Edits to an antibody Fv against glyoxalase domain-containing protein 5

The target was glyoxalase domain-containing protein 5, or a domain of it. Its site spanned helices, loops and a strand, and mixed hydrophobic residues with several arginines and a lysine.

Target sequence: MIKRLDHLVLTVRDVQATCAFYTRYLQMELITFKGDRKALKFGQQKINLHQYGNEFEPKAHHPTPGSGDLCFITSEPIKLIQTRLESKGIRLEEGPVQRTGANGPILSIYFRDPDGNLLELSNEL

Starting Fv: VH: QVQLVQSGAEVKKPGASVKVSCKASGYISIYDQIHWVRQAPGQGLEWMGWIWPTDGKPNYAQKVQGRVTMTADTSTSTAYMDLRSLRSDDTAVYYCARAYLYLPMDVWGQGTTVTVSS VL: DIVMTQTPLSLSVTPGQPASISCKSSQSVVDSDGYEYLYWYLQKPGQPPQLLIYEASNRASGVPDRFSGSGSGTDFTLKISRVEAEDVGIYYCMQYLNLLGTFGQGTKVEIK

A model of the two together, with the target as the first chain:
Amino acid sequence: MIKRLDHLVLTVRDVQATCAFYTRYLQMELITFKGDRKALKFGQQKINLHQYGNEFEPKAHHPTPGSGDLCFITSEPIKLIQTRLESKGIRLEEGPVQRTGANGPILSIYFRDPDGNLLELSNEL
Amino acid sequence: QVQLVQSGAEVKKPGASVKVSCKASGYISIYDQIHWVRQAPGQGLEWMGWIWPTDGKPNYAQKVQGRVTMTADTSTSTAYMDLRSLRSDDTAVYYCARAYLYLPMDVWGQGTTVTVSS
Amino acid sequence: DIVMTQTPLSLSVTPGQPASISCKSSQSVVDSDGYEYLYWYLQKPGQPPQLLIYEASNRASGVPDRFSGSGSGTDFTLKISRVEAEDVGIYYCMQYLNLLGTFGQGTKVEIK
């Protein structure tokens, strides 16, 4: 029945700051749709963005900046990503550390986005 | 939007210390830095360093290392720059400025004049 | 310790005419992903500096389109297509590679 997650929505304090963060540090593609709505595309998925306090309908019952806890799989070696992100001012909260992924063990690093959403980047092991 | 308000002007003698405050209003994220920049009379801008206010970790310009201490108090949203063993050539306007990751020093305080004279 | 060198140090411009300021760094200010850590600030008389251009070529919010930045690597230019009276002040380039900043000496722009 369900094939994949097509998209999720993050409610954020500053849509432009989020766009800049995800395009610059996670190399996601910025998409503008329906005039002025923003999304961040990666692989076969996207993250739609809602401005906190001015969300599009229909919306989550409690749209809350910083409530996200997301894991992304990457083929680029995590240690190289870590070095690159740290040189740009990203502060790792944890890792590299092994975790359990959906398809087996993963090697992960953790950091925060502008709203404090937890971001995990992982290599599959 | 973040606004930065600095403490008032100071007159000091050589050998003393000065502590300049910089109070931020608005939301401060974990990626906000507070920078300190000074400008002697008739001179250009001199970058002194920055601090992450959320964890209190500073980074100093090599030329000022040893005499400067940068701190932050997250409960009051205030950053501080403490300059010790003052000399007459430390007479300057001291600015704080907010940086956010790729946007260094996009918001500036009004400046604090420090005069060091005997 | 990246040294930033501006030329000219002083510029007198007839209103409505273009102005151009050069900034050279002692070493590349470009990171491994190609981002250029080069910034331009304007300090108007009696005011704190304000950000004009970030990452060599992007205008900060509210900056008129008569301001443009260009260049790469070690050589950068700020251009004002038509200088207006409100553009008077001292222009600084700054680099911020690896979270360590340095300013150029400044270029004073005046109206003649």
């Amino acid at each position: 029945m369900i094939k994949r997650l097509d998209h999720l929505v993050l409610t954020v304090r500053d849509v432009q700051a989020t766009c800049a963060f995800y395009t610059r540090y996670l190399q996601m593609e910025l998409i503008t749709f329906k005039g002025d709505r923003k999304a961040l595309k990666f692989g076969q998925q996207k993250i739609n963005l809602h401005q906190y306090g001015n969300e599009f309908e229909p919306k989550a019952h409690h749209p809350t900046p910083g409530s996200g806890d997301l894991c992304f799989i990457t083929s680029e070696p995590i240690k190289l990503i870590q070095t690159r992100l740290e040189s740009k001012g990203i502060r790792l909260e944890e890792g590299p550390v092994q975790r359990t992924g959906a398809n087996g063990p993963i090697l992960s690093i953790y950091f925060r986005d502008p709203d404090g959403n937890l971001l995990e980047l992982s290599n599959e092991l | 939007q973040v606004q930065l308000v600095q403490s008032g002007a100071e007159v000091k003698k050589p050998g003393a210390s000065v502590k300049v405050s910089c109070k931020a209003s608005g939301y401060i994220s974990i990626y906000d830095q507070i920078h300190w920049v000074r400008q002697a009379p008739g001179q250009g801008l001199e970058w002194m360093g920055w601090i992450w206010p959320t964890d209190g970790k500073p980074n100093y310009a090599q030329k000022v290392q040893g005499r400067v201490t940068m701190t932050a108090d997250t409960s009051t949203s205030t950053a501080y720059m403490d300059l010790r063993s003052l000399r007459s050539d430390d007479t300057a306007v001291y600015y704080c400025a907010r940086a956010y990751l790729y946007l260094p020093m996009d918001v500036w305080g009004q400046g604090t004049t420090v005069t060091v004279s005997s | 310790d990246i040294v930033m060198t501006q030329t000219p140090l002083s510029l007198s411009v007839t209103p409505g005419q273009p102005a151009s300021i050069s900034c050279k760094s002692s070493q590349s200010v470009v990171d491994s992903d190609g981002y250029e850590y080069l910034y331009w600030y304007l300090q108007k008389p009696g005011q704190p500096p304000q950000l004009l251009i970030y990452e060599a070529s992007n205008r900060a919010s509210g900056v008129p389109d008569r301001f443009s930045g260009s260049g790469s690597g070690t050589d950068f230019t700020l251009k004002i297509s038509r200088v207006e009276a409100e553009d008077v002040g001292i222009y600084y380039c700054m680099q911020y590679l690896n979270l360590l900043g340095t300013f150029g000496q400044g270029t004073k722009v005046e109206i003649k």

Numbering runs sequentially along each chain rather than by an antibody scheme, and binder residues are labelled heavy or light. The template was the best design at each step. However plausible, all structures and binding effects were computed, not measured.

(1) The first mutant was heavy W52Q/Y100W. Heavy W52 had rested against target R91, while heavy Y100 had only grazed target P114. The predicted interface was about as good as that of the template, which was retained. Glutamine made marginal contact with target G89, and the new tryptophan lay against target A17, F21 and P114. A gain in one loop may have offset a loss in the other.

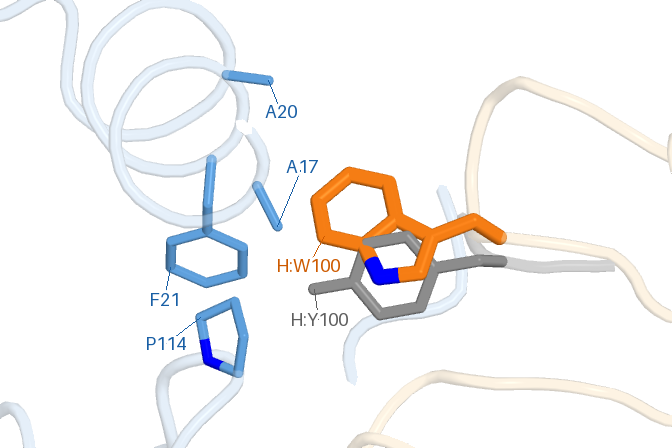
Heavy Y100W near target A17, F21 and P114, with the old side chain gray, the new one orange and target residues blue. Each close-up shows one of several predicted models, with close polar atoms joined by dashes; the text counts only contacts that most of the models share.

(2) Heavy I30A/Y31N altered CDR-H1. Isoleucine had touched target R112, and tyrosine had contacted target F21, I90, R112 and D113 while hydrogen-bonding to the R112 backbone. The pair made predicted binding stronger, and this mutant became the template. Alanine still touched target R112, and asparagine bonded to the backbones of both target R91 and R112. A compact amide may suit this stretch of backbone better than a bulky ring, although neither edit was tested alone.

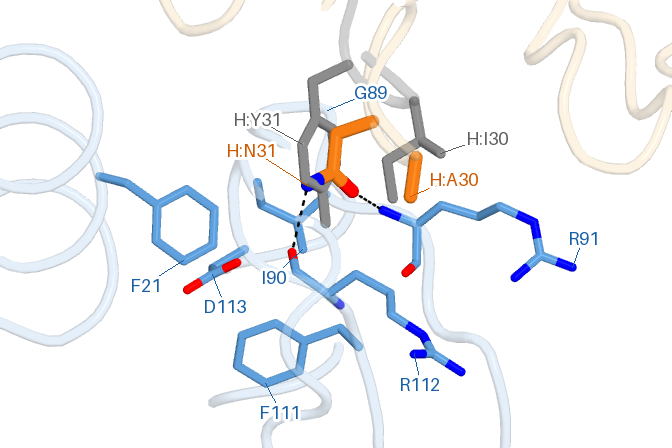
Heavy I30A/Y31N near target F21, I90, R91 and R112.

(3) Heavy Y27N was paired with light D31E. The tyrosine had leaned on target R13 and hydrogen-bonded to the backbone of target P114, and the aspartate had formed a salt bridge with target K88. There was reason to expect weaker binding, so the template stayed. Asparagine scarcely reached target R13, and glutamate held no steady contact. Both losses may have mattered, and keeping the negative charge did not preserve the bridge.

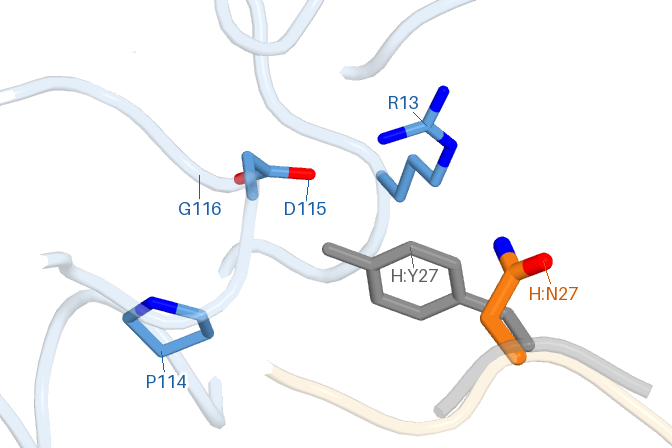
Heavy Y27N near target R13 and P114.

(4) Heavy Y27H was combined with light Y35G/Y37K/E55S. Heavy Y27 had contacted target R13 and P114, light Y35 and E55 had held target R24 by packing and a salt bridge, and light Y37 had hydrogen-bonded to target K88. Predicted binding trailed far behind that of the template, and the edits were dropped. No reliable pose emerged. Removing two partners of target R24 and adding positive charge near target K88 were plausible causes.

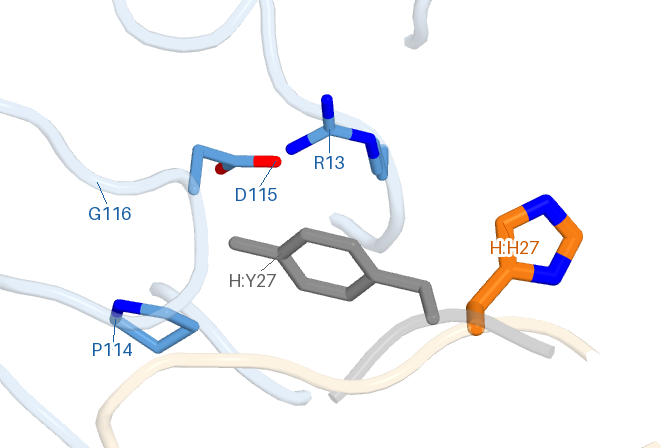
Heavy Y27H, laid onto the earlier design's pose, near target R13 and P114.

(5) Heavy A30V/N31Y/M105G came with light E36N. Alanine had touched target R112, and asparagine had bonded to the target R91 and R112 backbones; the other two residues had no steady contact. The modelled interface was likely worse than that of the template, which was kept. Valine only brushed those arginines, and the restored tyrosine regained its packing but lacked the bond to target R91. This again suggested a preference for heavy N31, though the other edits could have contributed.

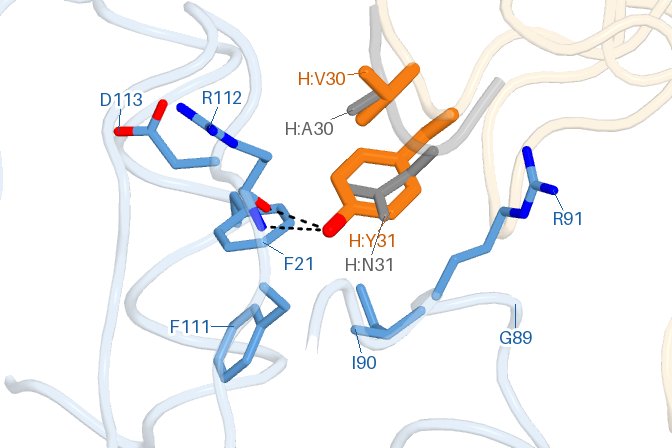
Heavy A30V/N31Y near target F21, I90, R91 and R112.

(6) Heavy W52Y/P53L changed CDR-H2, where tryptophan had covered target G89, I90 and R91 and proline had made no lasting contact. The edits strengthened computed binding and were carried forward. Tyrosine stayed against target G89 and R91 and added a hydrogen bond to the G89 backbone, while heavy L101 gained contact with target Y25 and I90. The new bond may have helped. Heavy L53 did not engage the target but could have adjusted the loop.

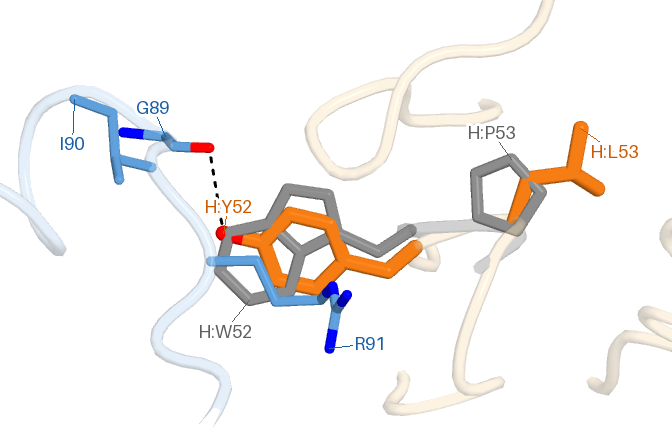
Heavy W52Y/P53L near target G89, I90 and R91.

(7) Heavy Y27Q/A30Y replaced the tyrosine contacting target R13 and P114 and an alanine that touched target R112 and bonded through its own backbone to target R91. Binding was expected to weaken, and the template stood. Glutamine only skimmed target R13, and heavy Y30 lay against target R112 and G116 without the bond to R91. The added bulk apparently did not repay the lost hydrogen bonds.

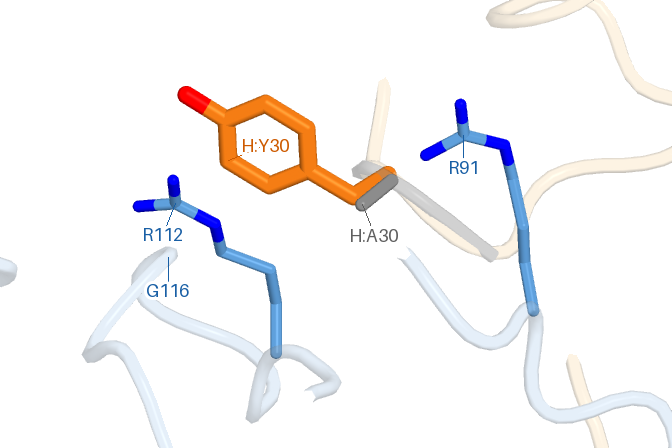
Heavy A30Y near target R91, R112 and G116.

(8) Heavy A30E/Y100L/Y102L was joined by light D31Y. Heavy A30 had contacted target R91 and R112, heavy Y100 had grazed target P114, heavy Y102 had rested on target R24, and light D31 had paired with target K88. Modelled binding fell far short of the template's, and the mutant was set aside. Without a dependable pose, contacts could not explain the result, although the edits removed both a ring and an acid that had served basic residues.

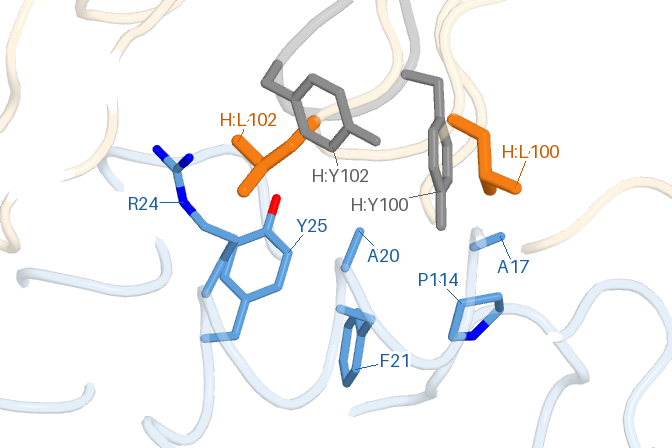
Heavy Y100L/Y102L near target A20, F21, R24 and P114.

(9) Heavy N31R was made with light N98L. The heavy asparagine had bonded to the target R91 and R112 backbones, whereas the light one had hardly touched target S87. The predicted interface was much worse than that of the template, which remained in place. Leucine stayed marginal, and arginine lay against target F21 and I90 with neither backbone bond. Heavy A30 and T54 also lost hydrogen bonds to target R91. A long cation probably fitted poorly near these target arginines.

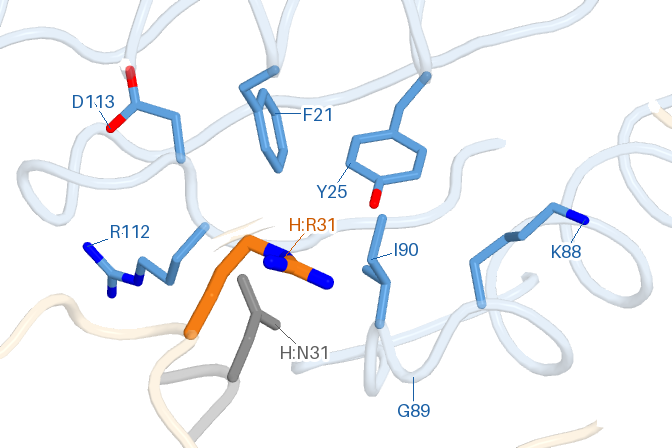
Heavy N31R near target F21, I90 and R112.

(10) Heavy Y27R/T54V was combined with light Y37D/G101S. Heavy Y27 had contacted target R13 and P114, heavy T54 and light Y37 had hydrogen-bonded to target R91 and K88, respectively, and light G101 had no stable contact. The edits made predicted binding stronger, giving a new template. Arginine lay against target R13 despite their like charges, valine packed against target R91, and neither new light residue held a contact. With hydrogen bonds lost, the contacts did not explain the gain.

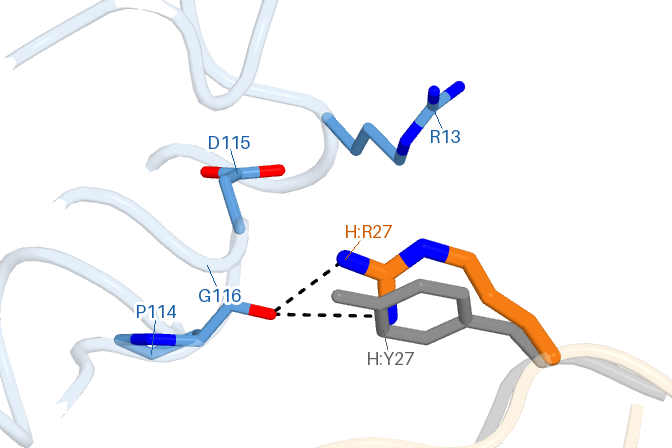
Heavy Y27R near target R13, P114 and D115.

(11) Heavy R27K/Y52E exchanged the arginine beside target R13 and the tyrosine that bonded to target G89 and touched target R91. There was reason to expect much weaker binding, and neither edit was kept. Lysine behaved much like arginine. Glutamate still touched target R91 but lost the backbone bond, heavy D55 lost its salt bridge to that arginine, and heavy L101 lost target Y25 and I90. A second acid may have disturbed an existing charge pair.

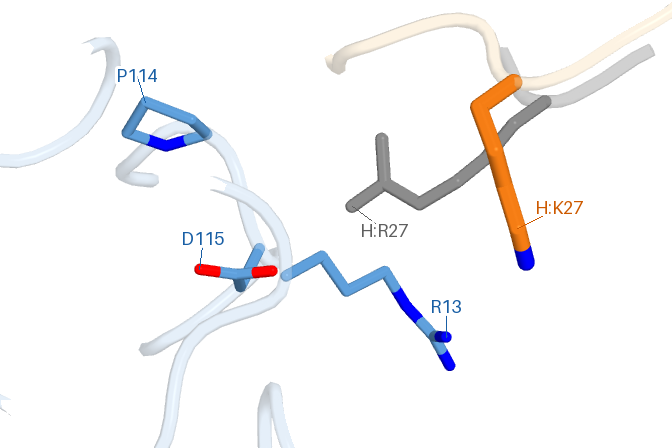
Heavy R27K near target R13, P114 and D115.

(12) Heavy Y52H and light Y35S replaced two tyrosines, the first contacting target G89 and R91 and the second target R24. Computed binding lagged far behind that of the template, which was unchanged. Histidine retained contact with target R91 but not the bond to G89, and serine only brushed target R24 and K88. Either the missing bond or the missing ring could have been responsible.

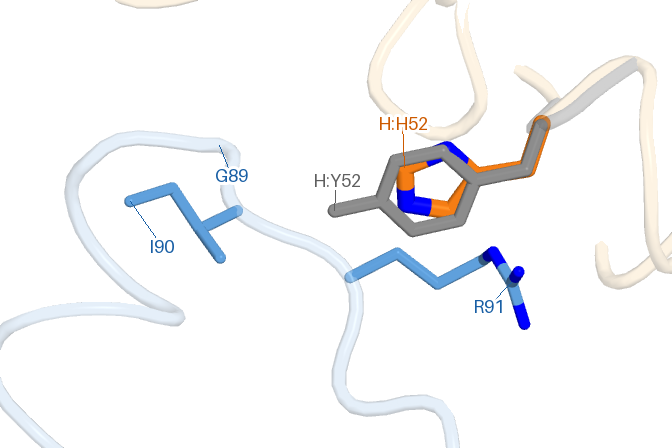
Heavy Y52H near target G89, I90 and R91.

(13) Heavy R27D/Y100L reversed the charge beside target R13 and replaced a tyrosine that had lightly touched target F21 and P114. The modelled interface was likely far worse than the template's, and the edits were discarded. Aspartate formed a salt bridge with target R13, but leucine had no steady contact, and heavy Y102 left target R24 for A17 and A20. Rearrangement of CDR-H3 may have outweighed the new bridge.

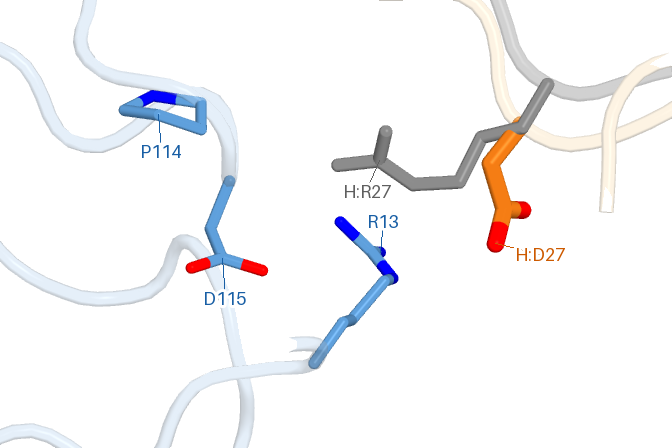
Heavy R27D near target R13, P114 and D115.

(14) Heavy Y100M/L101W changed the same peripheral tyrosine and a leucine seated among target F21, Y25, G89 and I90. The pair made predicted binding much weaker and was not adopted. Methionine held no contact, while tryptophan spread over target A17, A20, F21, Y25 and P114. Heavy Y102 again lost target R24, suggesting that broader hydrophobic contact did not compensate for an altered loop.

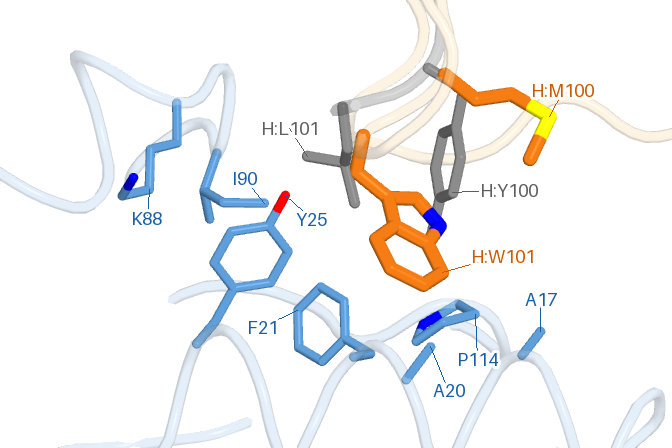
Heavy Y100M/L101W near target A17, A20, F21, Y25 and P114.

The best design was mutant 10, predicted to bind far better than the starting Fv, with a confidently modelled interface. It carried heavy Y27R/I30A/Y31N/W52Y/P53L/T54V and light Y37D/G101S.

Final Fv: VH: QVQLVQSGAEVKKPGASVKVSCKASGRISANDQIHWVRQAPGQGLEWMGWIYLVDGKPNYAQKVQGRVTMTADTSTSTAYMDLRSLRSDDTAVYYCARAYLYLPMDVWGQGTTVTVSS VL: DIVMTQTPLSLSVTPGQPASISCKSSQSVVDSDGYEDLYWYLQKPGQPPQLLIYEASNRASGVPDRFSGSGSGTDFTLKISRVEAEDVGIYYCMQYLNLLSTFGQGTKVEIK

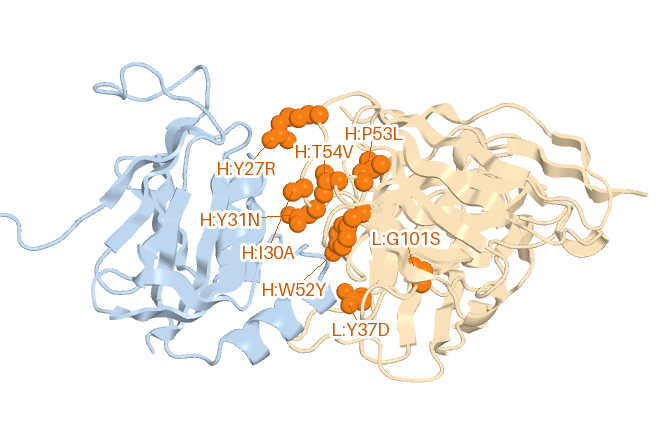
The final complex, with the target pale blue, the binder pale orange and side chains differing from the start as orange spheres.

Because edits always came in groups, individual preferences remained inferences. The predictions favored hydrogen bonds to the target backbone, from asparagine at heavy 31 to target R91 and R112 and from tyrosine at heavy 52 to target G89, with a small residue at heavy 30. Leucine at heavy 101 suited the hydrophobic patch of target F21, Y25 and I90. Basic residues were met by acids and rings: target R24 by light E55, light Y35 and heavy Y102, target K88 by light D31 and D33, and target R91 by heavy D55. Heavy 27 accommodated tyrosine or arginine and followed no simple charge rule.

The predictions disfavored mutants with bulky residues at heavy 30, 31 or 101, glutamate or histidine at heavy 52, or no aromatic ring at heavy 100, as well as those that gave up partners of target R24 or the salt bridge from light D31 to target K88.